# Nanobody substitutions against a Thermodesulfobacteriota cytotoxin

A helical lysine stands out in this site on a cytotoxin from Thermodesulfobacteriota: the starting nanobody surrounds it with aromatic and acidic side chains. The rest of the site spreads over hydrophobic strands and charged loops. All structures and outcomes here come from a predictive model, and none has been tested experimentally.

The target, possibly one domain of the full protein: MDSKRTKAFKSLFNNLPDNIKESARKQYKVFLENQSHPSLRRKQVGSTRNNRFKVYEVTICMGYRATYFRDEDVYVWFWIGTHDSFDKRY

The starting nanobody: QVQLQESGGGLVQAGGSLRLSCAASGRRSSFIMIGWYRQAPGKERELVATIDIVGIIVYADSVRGRFTIARDNAKNTVYLQMNSLNPEDTAVYYCNAEYVSSRGNQLADYWGQGTQVTVSS

Predicted structure:
């Protein structure tokens, strides 16, 4: 398993409260052991053929989520934050 | 290879508005994340606003409610509308885009050259 973090993910993570950072680290350990572990509540939240990737969301704790996309064995974490910080504009 | 071209910076009085543009061109037209970072003198570069491949928008707390990021897919351009500017917004603003390389196992990171925004009191 090869795991990468985008620049935005690192910035978002660094700005999290310390207890949320700890929850994120704990959930990442769970992810490494079993990507299908029930506590992750993993679900696919996007994918386009243009990007050739499936995009997944996992639960960090109540109110906090993280997202990654997968290309074969490479996992790229690109967002972490609250459900309320989720802002789509179309 | 991806190229990013910023425009729209300049000098503006406090309370004013500016609109930054970042045009992306090159072999890959799609990105997993694109947005704006800024760096003030003596400070580290910080996230301002980003939009990702599923449409999640993130703003720094200091700009929320004043800045709006928008994407024009037809022009492959991202915009940053900056309203109610104050002197603390003075910085060089950089466009950043992140792509998965054509080989599928590397994360590429491209920066524009930056555009200066100066807000006078």
């Amino acid at each position: 398993m090869d795991s990468k973090r985008t620049k935005a993910f690192k910035s978002l993570f660094n700005n999290l409260p310390d207890n949320i950072k700890e929850s994120a680290r704990k959930q990442y350990k769970v992810f490494l052991e079993n990507q299908s572990h029930p506590s992750l509540r993993r679900k696919q939240v996007g994918s386009t053929r243009n990007n050739r990737f499936k995009v997944y969301e996992v639960t960090i704790c109540m109110g906090y989520r993280a997202t990654y996309f997968r290309d074969e064995d490479v996992y790229v974490w690109f967002w972490i934050g609250t459900h309320d910080s989720f802002d789509k504009r179309y | 290879q991806v190229q990013l071209q910023e425009s729209g910076g300049g000098l503006v009085q406090a309370g004013g508005s500016l609109r930054l543009s970042c045009a992306a061109s090159g072999r890959r037209s799609s990105f997993i994340m694109i947005g704006w970072y800024r760096q003030a003198p003596g400070k580290e570069r910080e996230l301002v606003a980003t939009i990702d491949i599923v449409g999640i928008i993130v703003y720094a707390d200091s700009v929320r409610g004043r800045f709006t990021i928008a994407r024009d897919n037809a022009k492959n351009t991202v915009y940053l509308q900056m309203n109610s500017l104050n002197p603390e917004d003075t910085a060089v603003y950089y466009c950043n885009a992140e792509y998965v390389s054509s080989r599928g196992n590397q994360l590429a990171d491209y920066w524009g050259q930056g555009t200066q925004v100066t807000v006078s009191s």

Numbering is sequential along each chain and follows no antibody scheme. Substitutions are always in the binder, and each design is built on and compared with the incumbent, the best design so far.

## CDR3 and the target's strands

V58→S in CDR2 with V100→Y in CDR3 ranks far higher than the start. V100 touches only target F69, whereas the tyrosine also reaches target F53, V74 and V76 and hydrogen bonds to target D71. A ring with a polar tip plausibly suits this hydrophobic patch with an acidic rim. S58 keeps the valine's contact with target L12 and adds a hydrogen bond to target W79, so either substitution may contribute. Both are carried forward.

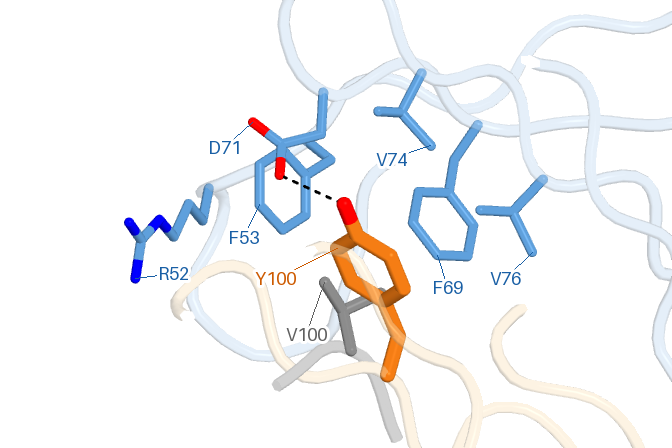
V100→Y with target R52, F53, F69, D71, V74 and V76; the old side chain is gray, the new one orange and the target's residues blue. Dashes in these pictures mark polar contacts in a single prediction; only those that persist from model to model count as bonds in the text.

N105→I with D109→Y, both in CDR3, is disfavored by the calculation. Position 105 still rests on target V74 but loses a backbone hydrogen bond to target K4. Y109 lies against target K7, the helical lysine, without the aspartate's salt bridge. Binder M33 and L107 also lose contact with the strands, so no single cause stands out.

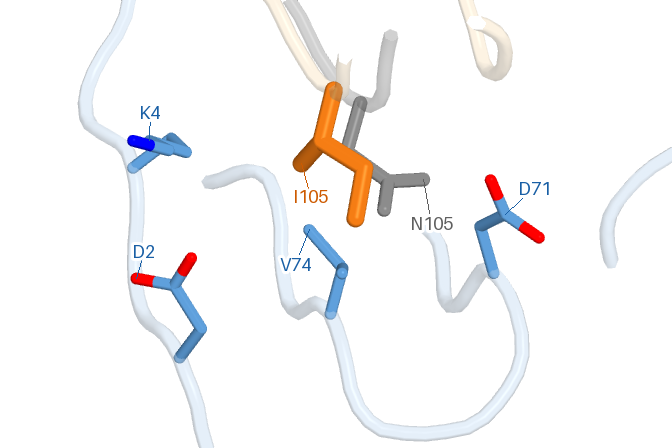
N105→I with target D2, K4, D71 and V74.

N105→R alone is predicted to boost binding. It too gives up the hydrogen bond to target K4 and keeps target V74, but it forms salt bridges with target E72 and D73. A long, positive side chain appears to suit this acidic turn, and R105 joins the incumbent.

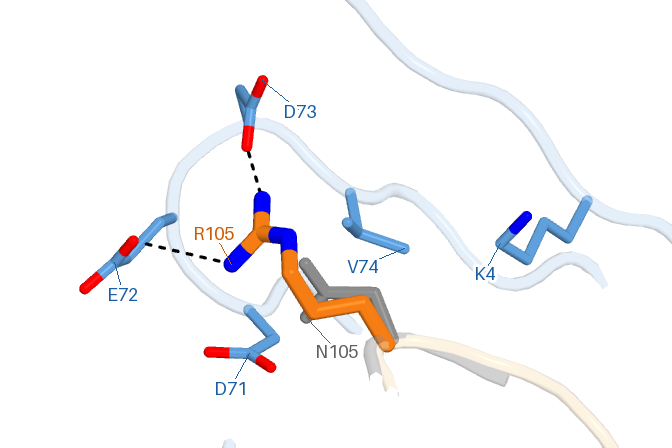
N105→R with target K4, D71, E72, D73 and V74.

## The loops around the target's N-terminal end and strands

V54→L in CDR2 with E98→D in CDR3 leaves the ranking about level, so the incumbent stays. The leucine keeps target V55 but loses target F78. The shorter acid, like the glutamate, sits against target T6 and K7 and hydrogen bonds to the backbone of K7 and A8.

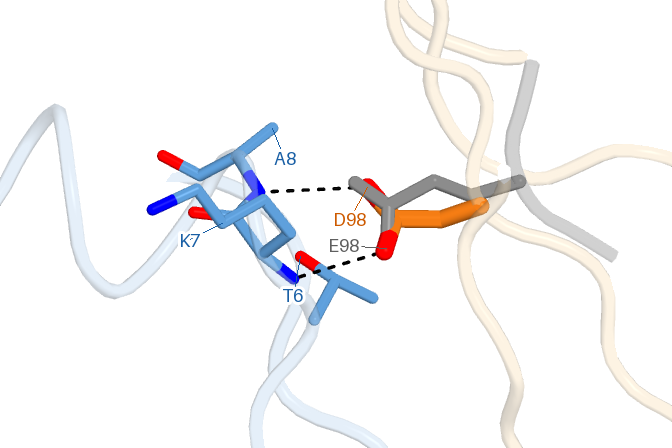
E98→D with target T6, K7 and A8.

With I32→R in CDR1 and S102→D in CDR3, predicted affinity falls. I32 lies on target T6, F69 and F78, while the arginine finds no stable partner. Position 102 trades a hydrogen bond to target D71 for a salt bridge with target R52. The lost hydrophobic packing may outweigh that bridge, or the new acid may sit poorly near target D71.

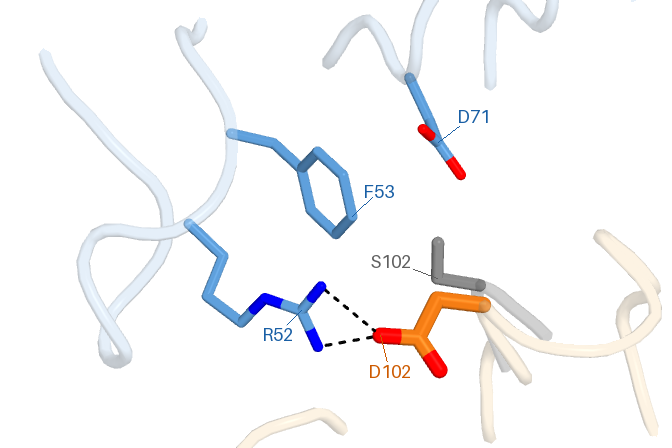
S102→D with target R52, F53 and D71.

M33→V in CDR1 with I57→P in CDR2 is neither favored nor disfavored, and is not kept. Valine covers target T6 and A8 as methionine does. I57 has no lasting contact to lose, and proline only grazes target W79.

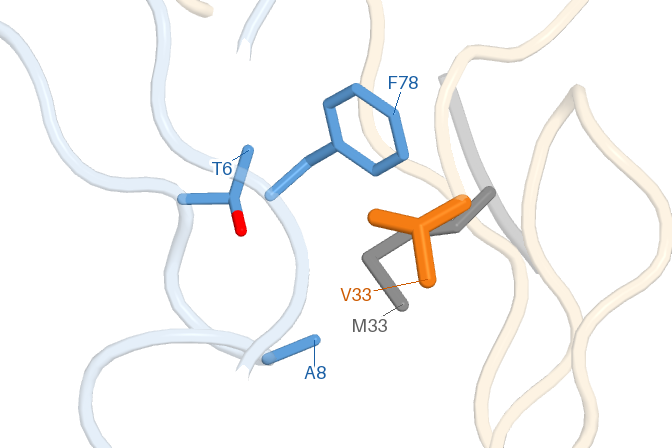
M33→V with target T6, A8 and F78.

S30→N in CDR1 makes no clear difference to the ranking and is dropped. Serine brushes target F53, and asparagine brushes both F53 and R52, as expected of a peripheral position.

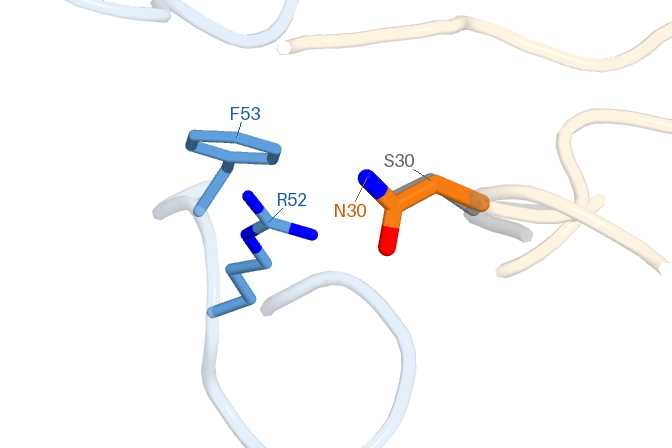
S30→N with target R52 and F53.

Combining M33→V with D52→A and I57→N in CDR2 is favored by the calculation. V33 again covers target T6 and A8. Alanine takes the aspartate's place against target F78, which may spare the cost of burying a charge beside an aromatic ring. N57 gains a backbone-to-backbone hydrogen bond with target S85, and binder I53 and V54 pick up target R49 and G46, respectively. The earlier neutral design with V33 points toward the CDR2 substitutions, though neither is isolated. All three enter the incumbent.

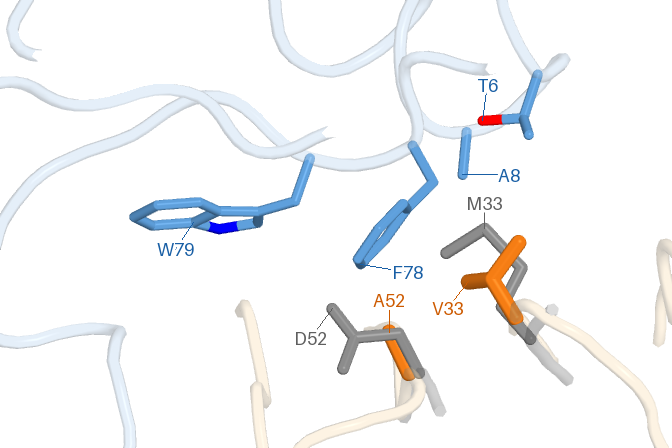
M33→V and D52→A with target T6, A8, F78 and W79.

V33→G leaves predicted affinity about unchanged, and valine stays. Glycine gives up target T6 and A8, but neighboring binder I32 gains T6, perhaps compensating.

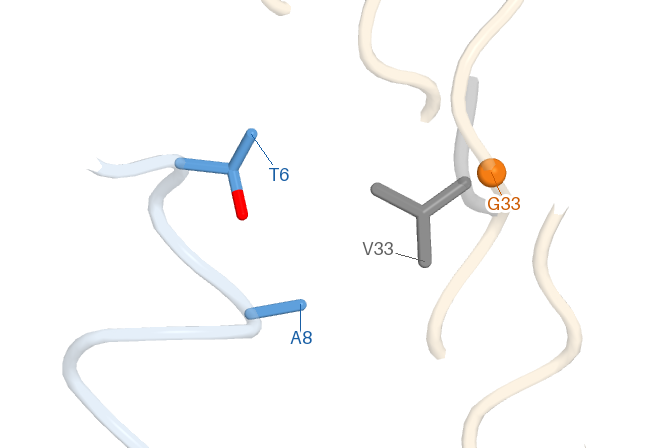
V33→G with target T6 and A8.

## CDR2's backbone contacts and the CDR3 patch

S29→M in CDR1 with G55→R and N57→Q in CDR2 ranks about level and is not adopted. Position 29 loses a faint contact with target R49. The backbone hydrogen bonds from G55 to target D87 and from N57 to target S85 both disappear; R55 finds no regular partner and Q57 only skims S85. Those bonds therefore seem dispensable.

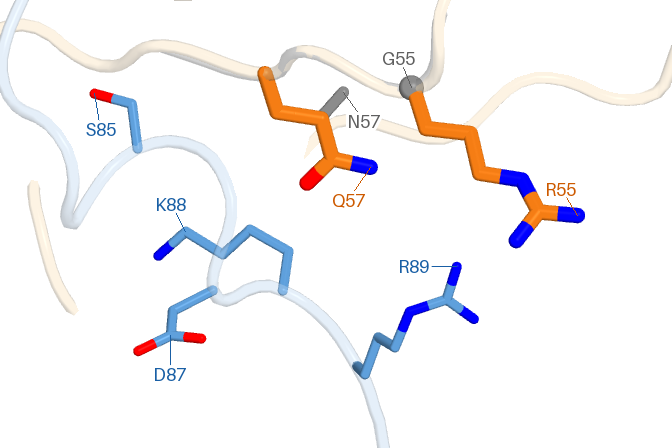
N57→Q and G55→R with target S85, D87, K88 and R89.

Y100→G is predicted to diminish binding. Removing the side chain erases its packing on target F53, F69, V74 and V76 and its hydrogen bond to target D71. Binder S102 also loses its hydrogen bond to target R52. Because the substitution is made alone, it shows that the tyrosine matters to the prediction.

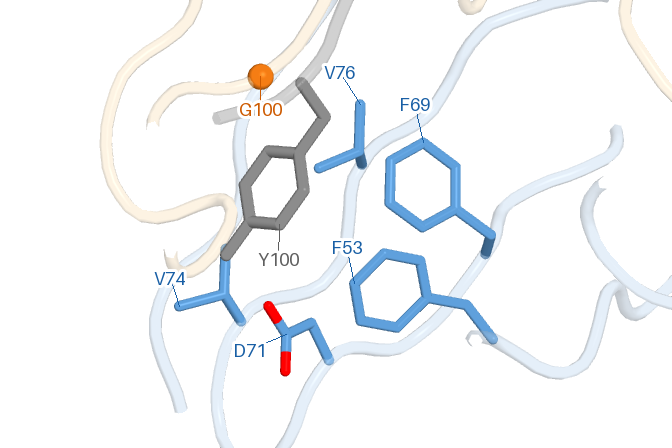
Y100→G with target F53, F69, D71, V74 and V76.

The calculation is indifferent to G55→R with N57→R, so neither is kept. The backbone hydrogen bonds again vanish. R55 rests on target Y90, while R57 forms a salt bridge with target D87 and hydrogen bonds to the backbone of target R89. It also comes close to R89's positive charge, which may offset these gains.

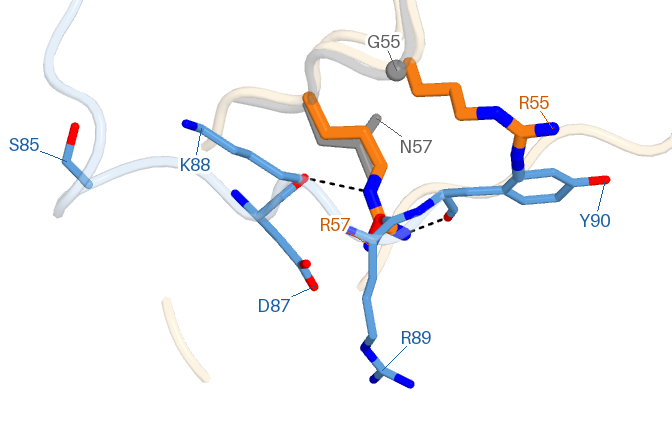
N57→R and G55→R with target S85, D87, K88, R89 and Y90.

## The aromatic surface under CDR2

I56→S in CDR2 with D109→K ranks lower. Serine still touches target W79 and F86, but offers these rings much less nonpolar surface than isoleucine. K109 replaces the salt bridge to target K7 with a like charge against it. Either change could be responsible.

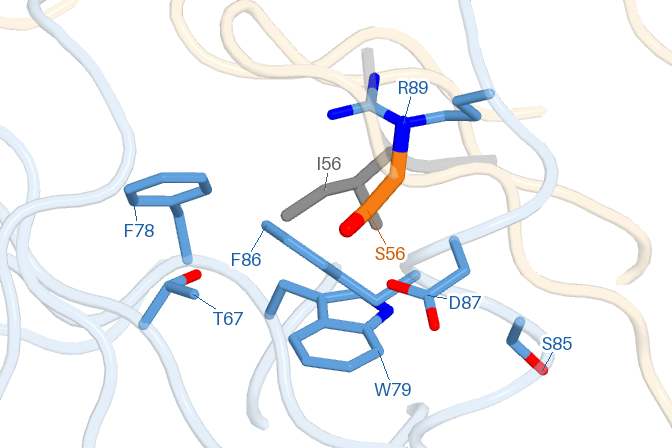
I56→S with target T67, F78, W79, S85, F86, D87 and R89.

Predicted affinity also falls with V33→H and I56→N. Histidine keeps target T6 and A8 and adds packing and a hydrogen bond to the backbone at target F78. Asparagine remains against target W79 and F86. The contacts alone do not explain the drop, but both designs with a polar residue at 56 fare worse, suggesting a preference for a hydrophobic one.

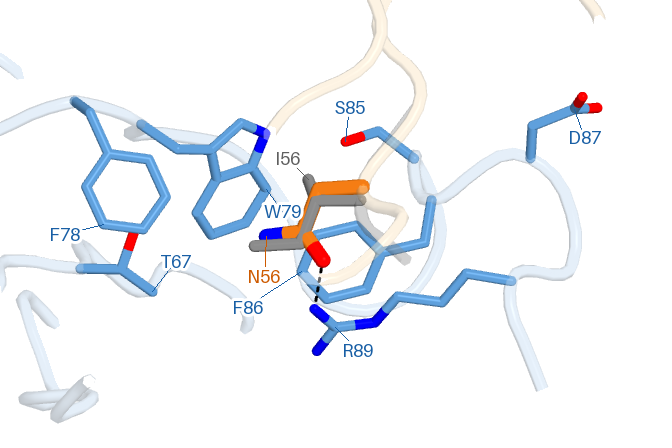
I56→N with target T67, F78, W79, S85, F86, D87 and R89.

## CDR3 and the helical lysine

E98→N with Y100→W ranks about the same, leaving the incumbent in place. Tryptophan keeps all the tyrosine's partners, including the hydrogen bond to target D71, and adds target K4. N98 retains target T6 and the hydrogen bond to K7's backbone, but loses the packing on K7 and the bond to A8. Binder D109 also lets go of target K7. A larger ring seems acceptable, although a gain and a loss could be cancelling.

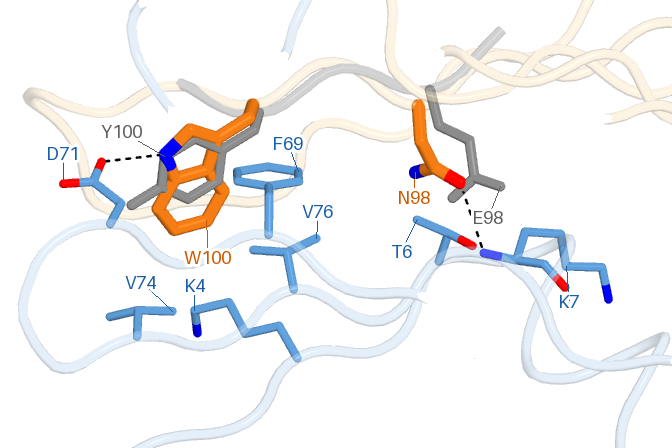
Y100→W and E98→N with target K4, T6, K7, F69, D71, V74 and V76.

The calculation disfavors G55→I with Y100→H. I55 exchanges the backbone hydrogen bond to target D87 for contact with target R89. Histidine still hydrogen bonds to target D71 and touches F53, F69 and V76, but misses V74. The smaller, more polar ring probably covers the patch less well, though I55 may share the cost.

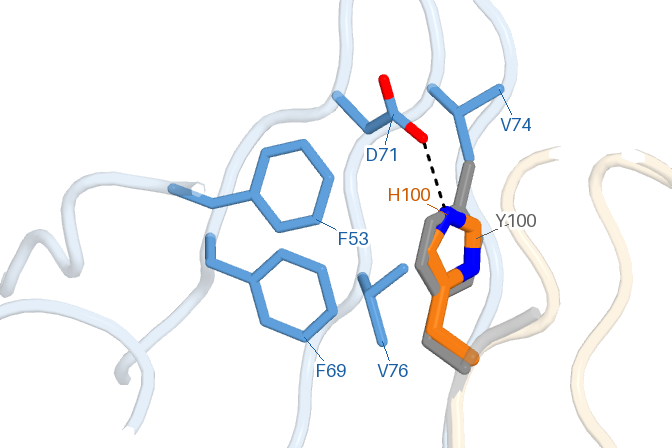
Y100→H with target F53, F69, D71, V74 and V76.

S29→R with D109→G holds predicted affinity roughly steady and is not retained. R29 loses the slight touch on target R49. G109 gives up both packing and salt bridge at target K7, while binder Y37 gains contact with that lysine. The bridge seems optional, so its loss alone is unlikely to explain the lower ranks of the designs with Y109 or K109.

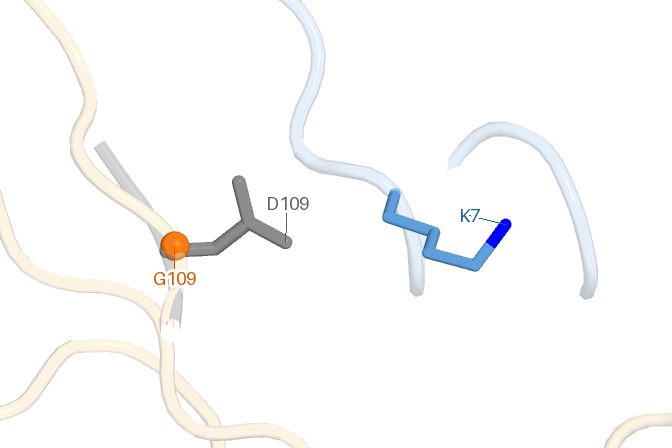
D109→G with target K7.

S29→H with E98→D produces no clear shift in rank, and the incumbent stands. H29 loses the faint contact with target R49, and D98 again preserves the glutamate's contacts with target T6, K7 and A8. Binder D109 loses its salt bridge to target K7, again at no apparent cost.

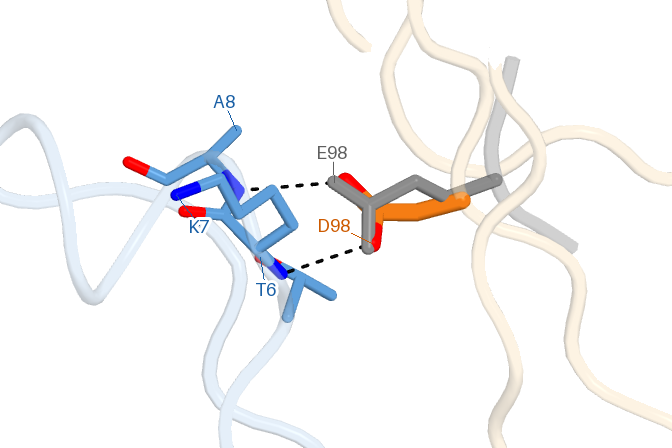
E98→D with target T6, K7 and A8.

## The ends of the CDR2 contact

G55→R with S58→D ranks alongside the incumbent without replacing it. R55 trades the backbone hydrogen bond to target D87 for contact with target Y90. S58 only grazes target L12 and W79 in the incumbent, whereas aspartate presses on both, reaches target S85 and hydrogen bonds to W79. The cost of desolvating the acid may cancel these extra contacts.

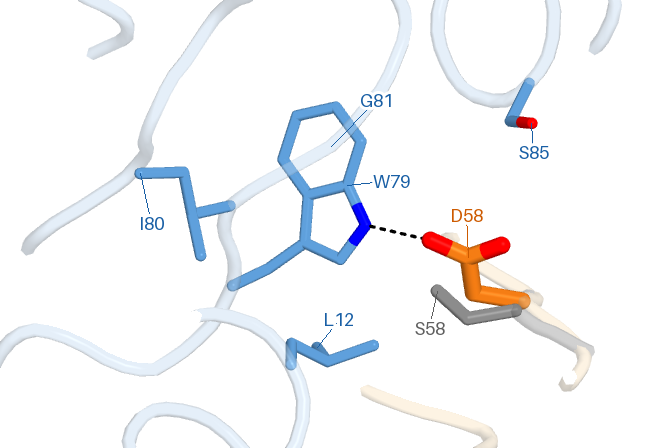
S58→D with target L12, W79, I80, G81 and S85.

## The whole interface

The best design carries M33→V, D52→A, I57→N, V58→S, V100→Y and N105→R. It ranks far higher than the start, and its interface is predicted with confidence.

Its sequence: QVQLQESGGGLVQAGGSLRLSCAASGRRSSFIVIGWYRQAPGKERELVATIAIVGINSYADSVRGRFTIARDNAKNTVYLQMNSLNPEDTAVYYCNAEYYSSRGRQLADYWGQGTQVTVSS

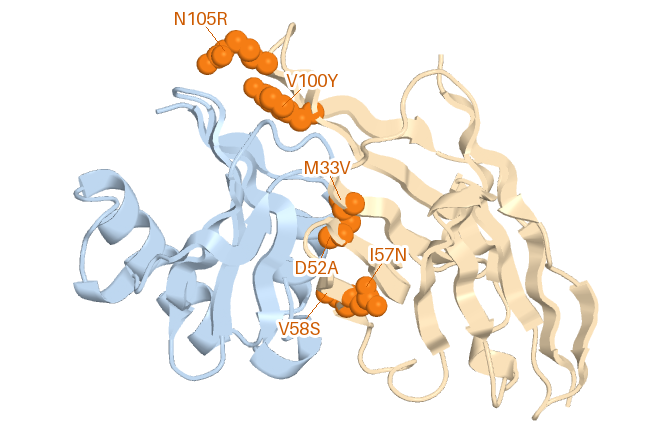
The final complex, with the target pale blue, the binder pale orange and the side chains that differ from the start as orange spheres.

The predictions most clearly favor two features in CDR3. One is a large aromatic residue at binder position 100, tyrosine or possibly tryptophan, covering target F53, F69, V74 and V76 while hydrogen bonding to D71. The other is arginine at 105, facing target E72 and D73.

On less direct evidence, they favor hydrophobic residues at binder 32, against target F69 and F78, and at 56, against target W79 and F86, with a small uncharged residue at 52 beside target F78. Either acid serves at binder 98, which holds the backbone of target K7 and A8. Binder positions 29, 30, 33, 55, 57 and 58 tolerate some variety.

The predictions argue against removing the ring at 100 and, more tentatively, against histidine there, arginine at 32, polar residues at 56, and tyrosine or lysine at 109. New salt bridges and hydrogen bonds at the rim do not by themselves promise higher predicted affinity.